# Shaping a minibinder for peptidyl-tRNA hydrolase

The target is peptidyl-tRNA hydrolase, an enzyme that frees tRNA from unfinished peptides. The site considered here is built mainly from helices, with strands and loops alongside, and it mixes nonpolar side chains with polar and charged ones.

Target sequence: MKQVICMRHDLKMRRGKQIAQGAHASMAFLSDRLREKGAISLDDFSEVERTWLSAAFAKVCCRIDSEDELMEIHDKAVAAGLEVHLITDSGRTEFHGQPTRTCLAIGPDLAEKIDEITGHLQLL

Starting minibinder, 79 residues: SEIIEAAVALAVYALLAAIMRGQGAFDPREADRLFRRVERALGDDDPDLLRRLREEVEQAKRDLRRGRLPQSFFEFFAS

This is the structural model for those sequences.
């Protein structure tokens, strides 16, 4: 099991911003469900999600160099039926006020499924 | 990417602990271990970020001990 974070390196985000964006993407499958339901239990998760949560939380960070590349990965992961969470920064503090797609997270899921989509990407 | 991976692990651990807060899942020593990974990976590059993150970790520990959702901690990462 793993979760993959694809982070736009071309945006040259400061390290603190990268951390915040990556954590936001990774947490989204949990925090979205918590927000929607007000409370959740392990019964609200799939078997692969429960396994990932109960084990080492394997996380991999991959480099993306454009919005088009990010969206191609996003679309492939959605088409494969994987959990995908795309982060759009408001642009309030960076990016000249423009909402900007900065990163995404895929999974948690079987590493083999995710590798078909992200296995060619350079590690960040 | 060690910095991103460490910060993500800390954030996910805090969220899991919040989800299971009535079930004794939270271990403050694990939260401290994950923070030290971030600290090692960041080094001296951004001491204000480390200080702010440390403050948010300590607040999250207080919230979780009191059975509360650590809202401030999650907002730190959602900005």
């Amino acid at each position: 099991m793993k979760q993959v974070i694809c982070m736009r390196h071309d945006l040259k985000m400061r390290r603190g911003k990268q951390i915040a964006q990556g954590a936001h993407a990774s947490m989204a499958f949990l925090s979205d469900r918590l927000r929607e339901k007000g409370a959740i239990s392990l019964d609200d998760f799939s078997e692969v999600e429960r396994t990932w949560l109960s084990a080492a939380f394997a996380k991999v960070c991959c480099r993306i160099d454009s919005e088009d590349e990010l969206m191609e990965i996003h679309d492939k992961a959605v088409a494969a039926g994987l959990e995908v969470h795309l982060i759009t920064d408001s642009g309030r503090t960076e990016f000249h006020g423009q909402p900007t797609r900065t990163c995404l997270a895929i999974g948690p899921d079987l590493a083999e499924k995710i590798d078909e989509i992200t296995g060619h990407l350079q590690l960040l | 990417s060690e910095i991103i991976e460490a910060a993500v692990a800390l954030a996910v651990y805090a969220l899991l602990a919040a989800i299971m807060r009535g079930q004794g899942a939270f271990d403050p020593r694990e939260a401290d271990r994950l923070f030290r990974r971030v600290e090692r990976a960041l080094g001296d590059d951004d001491p204000d970020l480390l200080r702010r993150l440390r403050e948010e970790v300590e607040q999250a520990k207080r919230d979780l001990r009191r059975g509360r959702l650590p809202q401030s901690f999650f907002e730190f990462f959602a900005s």

Each variant makes a substitution in the best design so far and is compared with it. All structures and effects on binding come from computer prediction, not from measurement.

## F77T

Binder F77 lies in helix 4, and its partners are unknown because the starting design cannot be placed reliably on the target. What happens when its ring gives way to a small, polar threonine?

The substitution is predicted to impair binding, and F77 stays. The variant's placement is also uncertain, so contacts cannot explain the result.

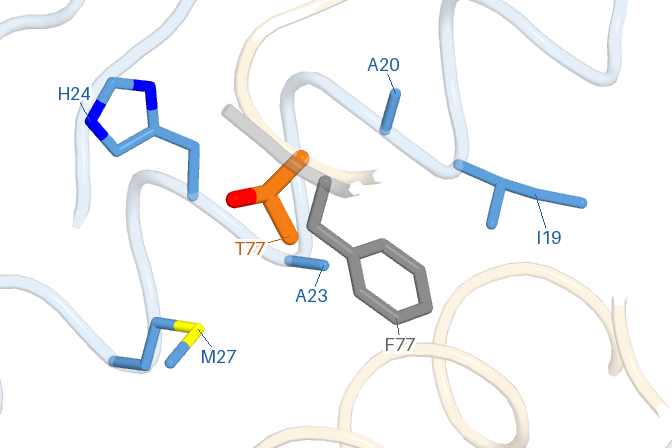
F77T is shown with the old side chain in gray, the new one in orange, and target I19, A20, A23, H24 and M27 in blue. These views use one predicted model apiece and draw its polar contacts as dashes; the discussion ignores those that don't recur across predictions.

## L49F

Binder L49, in helix 3, likewise has no contacts we can trust. Does it matter whether this nonpolar residue is leucine or phenylalanine?

Predicted binding is greatly improved, and L49F is carried forward. The binder now has a well-defined position, with F49 resting against target G16 and I19. Glycine has no side chain and leaves its stretch of helix exposed, so a broad, flat ring may cover that surface better than a branched leucine does.

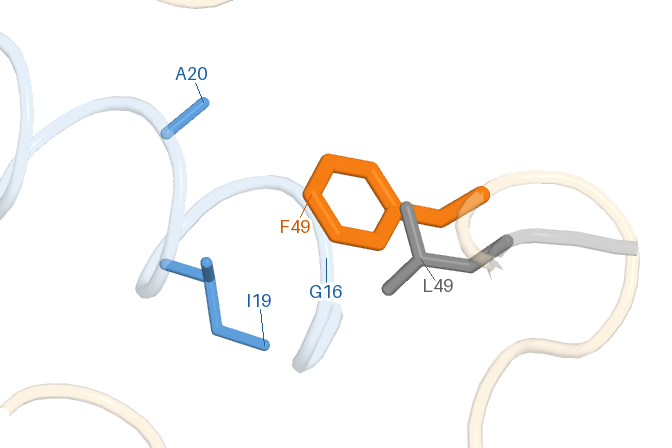
L49F is shown beside target G16, I19 and A20.

## V8A

Binder V8, in helix 1, touches target S26 and K59. What comes of trimming it to alanine?

The calculation favors the smaller residue, and V8A is kept. A8 retains only the contact with target K59, but others appear along the helix: binder I4 meets target G22, binder E5 meets target C61, and binder A11 meets target M27. Meanwhile, binder A7 loses its packing against target I19, and binder F77 parts from target M27. Valine probably acts as a wedge, and removing its bulk lets helix 1 settle.

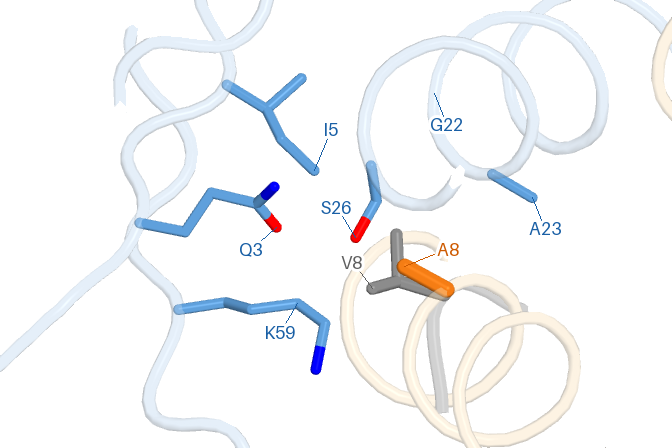
V8A is shown among target Q3, I5, G22, A23, S26 and K59.

## L69Y

From a loop, binder L69 leans against target L34. How does a larger, aromatic tyrosine fare there?

Predicted binding is essentially unchanged, so L69 remains. Y69 touches the same target leucine, while binder L42 loses contact with target I19. The ring reaches no new partner and seems simply to do the job that leucine already does.

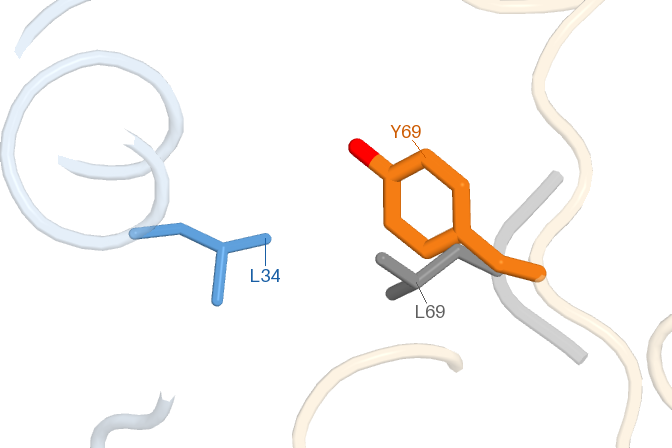
L69Y is shown next to target L34.

## A9D

Binder A9, in helix 1, only grazes target F57 and K59. What does a negative charge do between an aromatic ring and a lysine?

This variant is expected to be a stronger binder and becomes the best design so far. D9 lies against target F57 and forms a salt bridge with target K59. Pairing the opposite charges probably outweighs the contacts lost elsewhere, those of binder E5 with target C61 and binder Y13 with target F57.

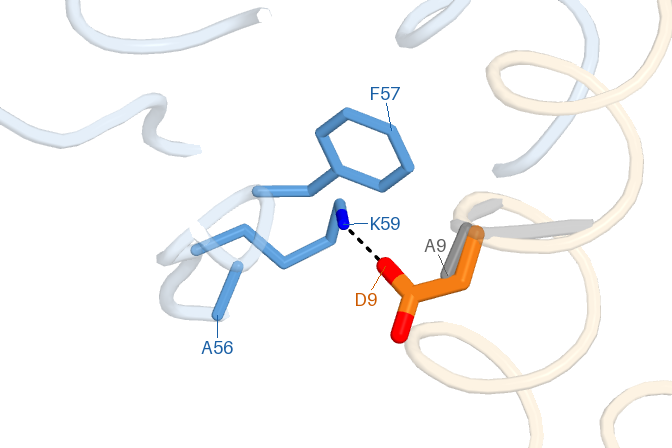
A9D is shown with target A56, F57 and K59.

## A8L

Binder A8 touches target K59. Leucine is longer than valine and branches farther from the backbone, so how does it compare with alanine here?

It is strongly disfavored by the calculation, and A8 stays. L8 itself reaches target I5, G22, A23, S26 and K59, and the contacts of binder A7 with target I19 and binder F77 with target M27 return. However, binder I4 loses target Q18 and G22, and binder E5 loses target K59. The pattern resembles that of valine, suggesting that bulk at position 8 pries the start of helix 1 away. A residue can gain contacts of its own while the interface as a whole suffers.

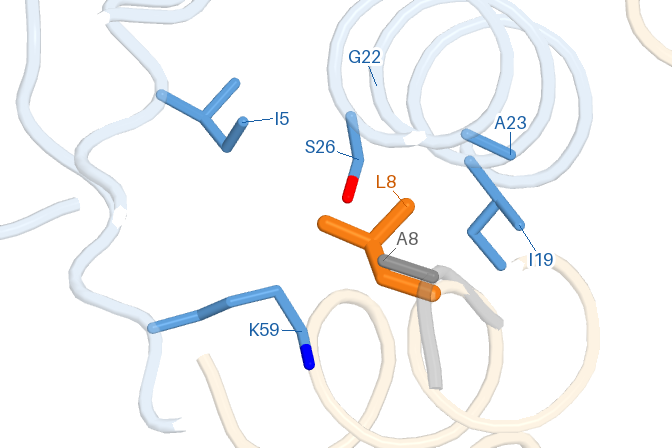
A8L is shown among target I5, I19, G22, A23, S26 and K59.

## D9W

Binder D9 touches target F57 and pairs with target K59. What if we exchange its charge for the broad surface of tryptophan?

Predicted binding is sharply reduced, and D9 is retained. W9 contacts target W52 and K59, but the salt bridge is gone. Binder I4, V12 and I19 also lose target G22, F57 and S41, respectively. Losses spread so widely suggest that the large ring disturbs the seating of the whole helix.

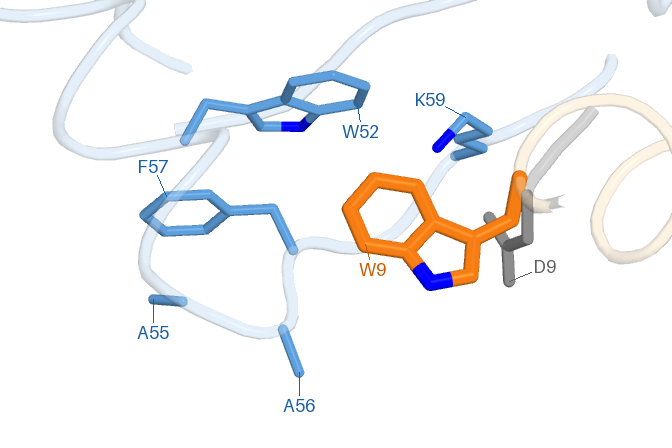
D9W is shown near target W52, A55, A56, F57 and K59.

## I19Q

Toward the far end of helix 1, binder I19 nestles against target L30, I40 and S41. How does polar glutamine do in its place?

The substitution is predicted to be harmful and is set aside. Q19 keeps only the contact with target I40. An amide is probably a poorer match than branched hydrocarbon for this largely nonpolar patch.

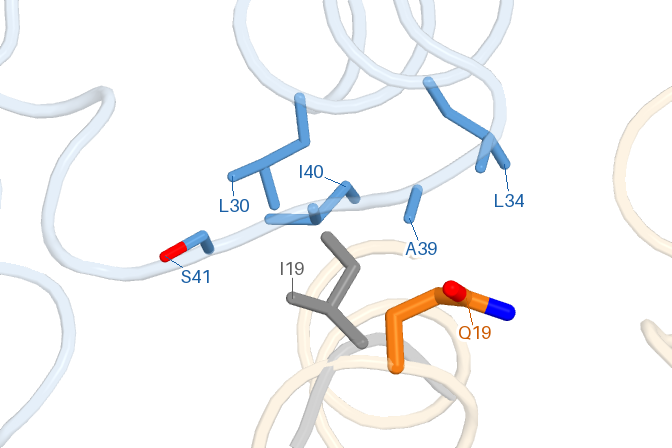
Binder I19Q is shown with target L30, L34, A39, I40 and S41.

## D9R

Consider binder D9 again, with its contact to target F57 and its salt bridge to target K59. What follows from arginine, which has the opposite charge, a longer reach and a capacity to donate hydrogen bonds?

The variant is expected to be a weaker binder, so aspartate stays. R9 still touches target F57 and makes hydrogen bonds to the backbone of target A56 and F57. These apparently do not repay the cost of losing the salt bridge and setting a positive charge near a lysine.

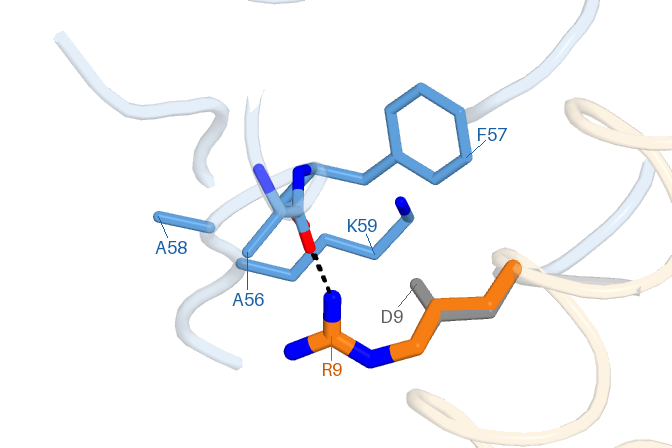
D9R is shown alongside target A56, F57, A58 and K59.

## E5L

Binder E5, in helix 1, also lies against target K59. Does replacing this acid with leucine make a difference?

The change is predicted to be harmless but brings no clear gain, and E5 is kept. L5 touches target K59 and V60, binder S1 gains a hydrogen bond to the backbone of target L124, and binder I19 reaches target F45. Unlike D9, E5 has no modelled salt bridge, which may be why its charge is dispensable.

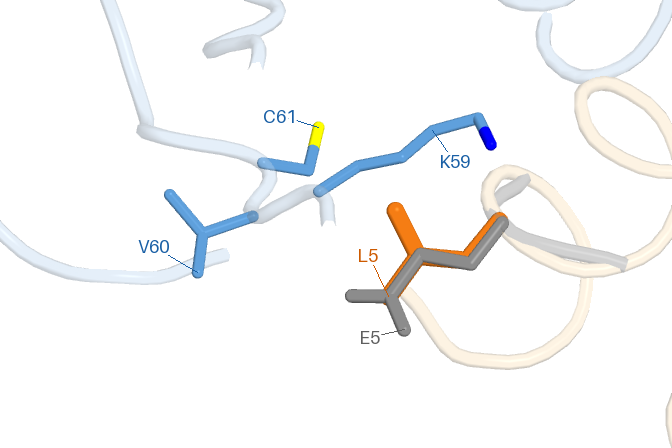
E5L is shown beside target K59, V60 and C61.

## F77I

In the best design so far, binder F77 covers target A20 and A23. What happens with isoleucine in place of the ring?

The calculation has no clear preference, and F77 remains. I77 contacts target A23, H24 and M27, so one nonpolar patch seems to be traded for a comparable one. Threonine's earlier result would fit a need for nonpolar character here, although that variant has a different background and an uncertain placement.

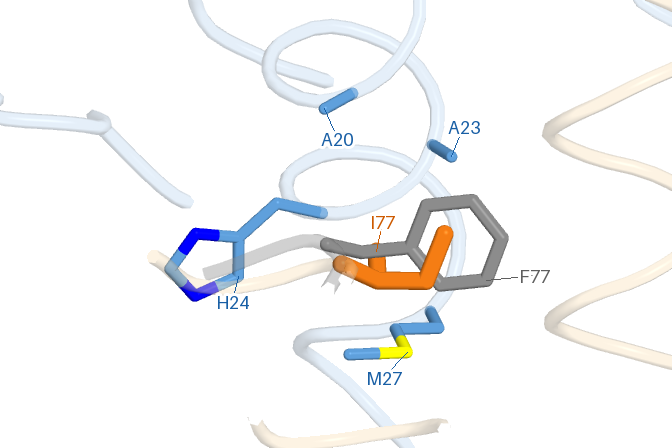
F77I is shown with target A20, A23, H24 and M27.

## A7W

Binder A7, in helix 1, makes only glancing contact with target I19 and A23. How does the interface respond to tryptophan here?

The substitution is predicted to impair binding severely, and A7 stays. W7 does press against both target residues, but binder I4 loses target G22, as it does with A8L and D9W. The likely explanation is that the gap is too narrow for the ring, which displaces the helix.

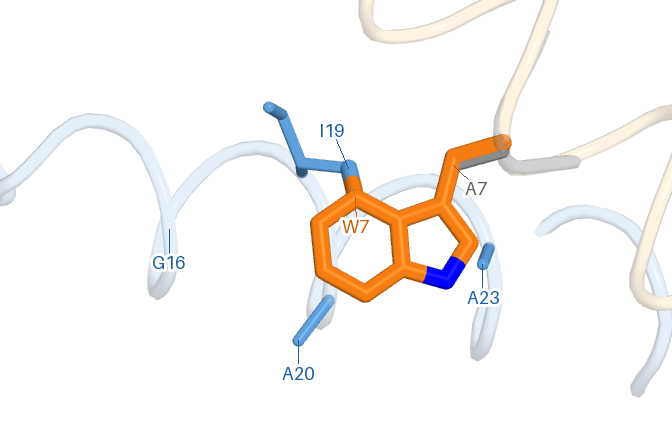
A7W is shown near target G16, I19, A20 and A23.

## E56F

Binder E56, in helix 3, has no lasting contact with the target. Does a phenylalanine there matter?

Predicted binding is reduced, so E56 is retained. F56 finds no steady partner either. Elsewhere, binder L15 gains target M27 and binder A78 loses target H24, shifts that do not clearly explain the outcome. Glutamate may simply suit the binder's own fold better.

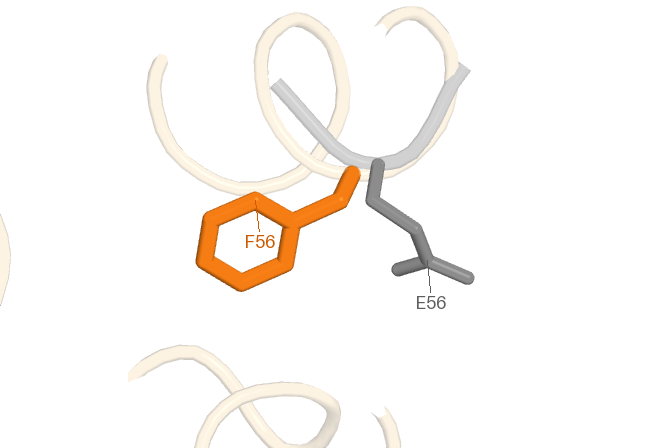
E56F is shown with no target residue close enough to be drawn.

## F76L

Binder F76, in helix 4, just brushes target A20. What is the effect of shrinking it to leucine?

Predicted binding stays about level, and the substitution is not adopted. L76 is similarly marginal against target A20, while binder L15 gains target M27 and binder I19 loses target S41. The ring at position 76 appears to add little to the interface.

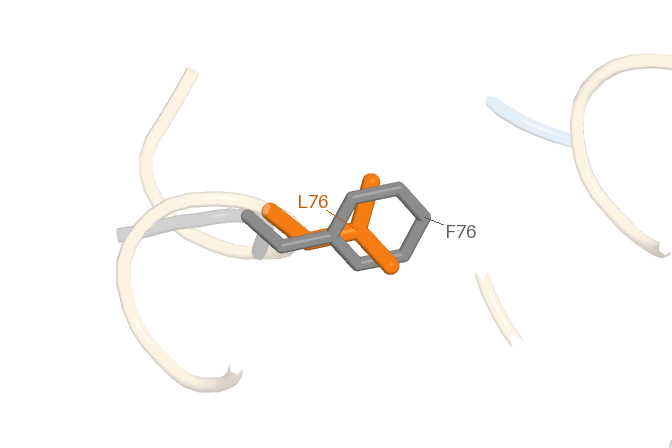
F76L is shown without target residues, as none lies near enough to be drawn.

## E5D

Binder E5 rests against target K59. What if the charge is kept but the side chain is shortened by a carbon?

The variant is neither favored nor disfavored by the calculation, and E5 stays. D5 keeps the contact with target K59 and adds a salt bridge to it. Since binder D9 already pairs with that lysine, another acid may have little to offer, which also fits the tolerance for leucine here.

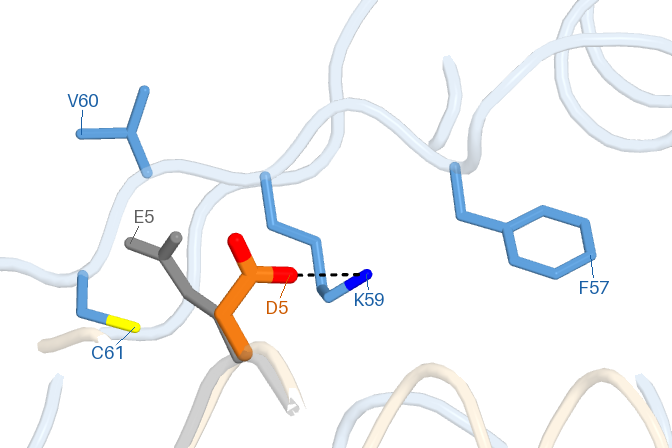
E5D is shown with target F57, K59, V60 and C61.

## A18Y

Binder A18, in helix 1, makes no consistent contact with the target. What does a much larger tyrosine do at this position?

It is predicted to improve binding, and A18Y is kept. Y18 reaches target L34, although binder I19 loses target L30. The ring probably spans a gap that alanine cannot, covering nonpolar surface where there is room for it.

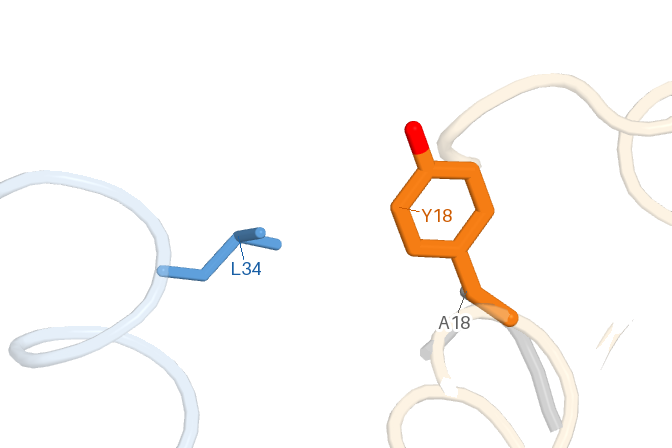
A18Y is shown next to target L34.

## V8A/A9D/A18Y/L49F

The best design overall combines these four substitutions and is expected to be a far stronger binder than the starting design. Its interface is predicted with confidence.

Final sequence: SEIIEAAADLAVYALLAYIMRGQGAFDPREADRLFRRVERALGDDDPDFLRRLREEVEQAKRDLRRGRLPQSFFEFFAS

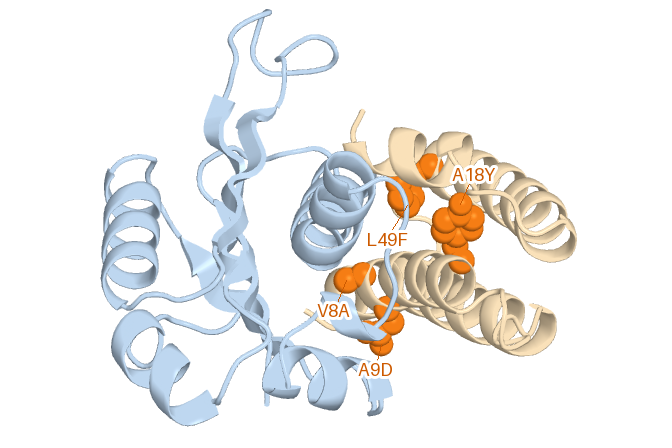
The whole complex is shown with the target in pale blue, the binder in pale orange, and the side chains of V8A/A9D/A18Y/L49F as orange spheres.

## What does this target want from a binder?

The predictions favor an interface carried by a closely seated, mostly nonpolar helix 1. Binder I4 lies against target Q18, G22 and C61, and binder V12, L15 and L16 cover the surface around target M27, L30, W52, L53 and F57, though no variant tests those binder positions directly. Alanine is preferred at binder positions 7 and 8, where space appears tight. Position 9 does best with aspartate facing target K59, position 18 with a tyrosine that reaches target L34, and position 19 with nonpolar isoleucine.

Beyond that helix, the calculation favors phenylalanine at binder position 49, over target G16 and I19, and accepts either phenylalanine or isoleucine at position 77. Binder D45 and D46 form modelled salt bridges with target R15 and R14, respectively, whose contribution is untested. Binder positions 5, 69 and 76 tolerate the alternatives tried.

The predictions argue against bulk at binder positions 7 and 8, tryptophan or arginine at 9, glutamine at 19, phenylalanine at 56 and, less certainly, threonine at 77. A larger side chain seems to help when it reaches open target surface and to hurt when it unseats helix 1, so each new contact has to be weighed against what its neighbors lose.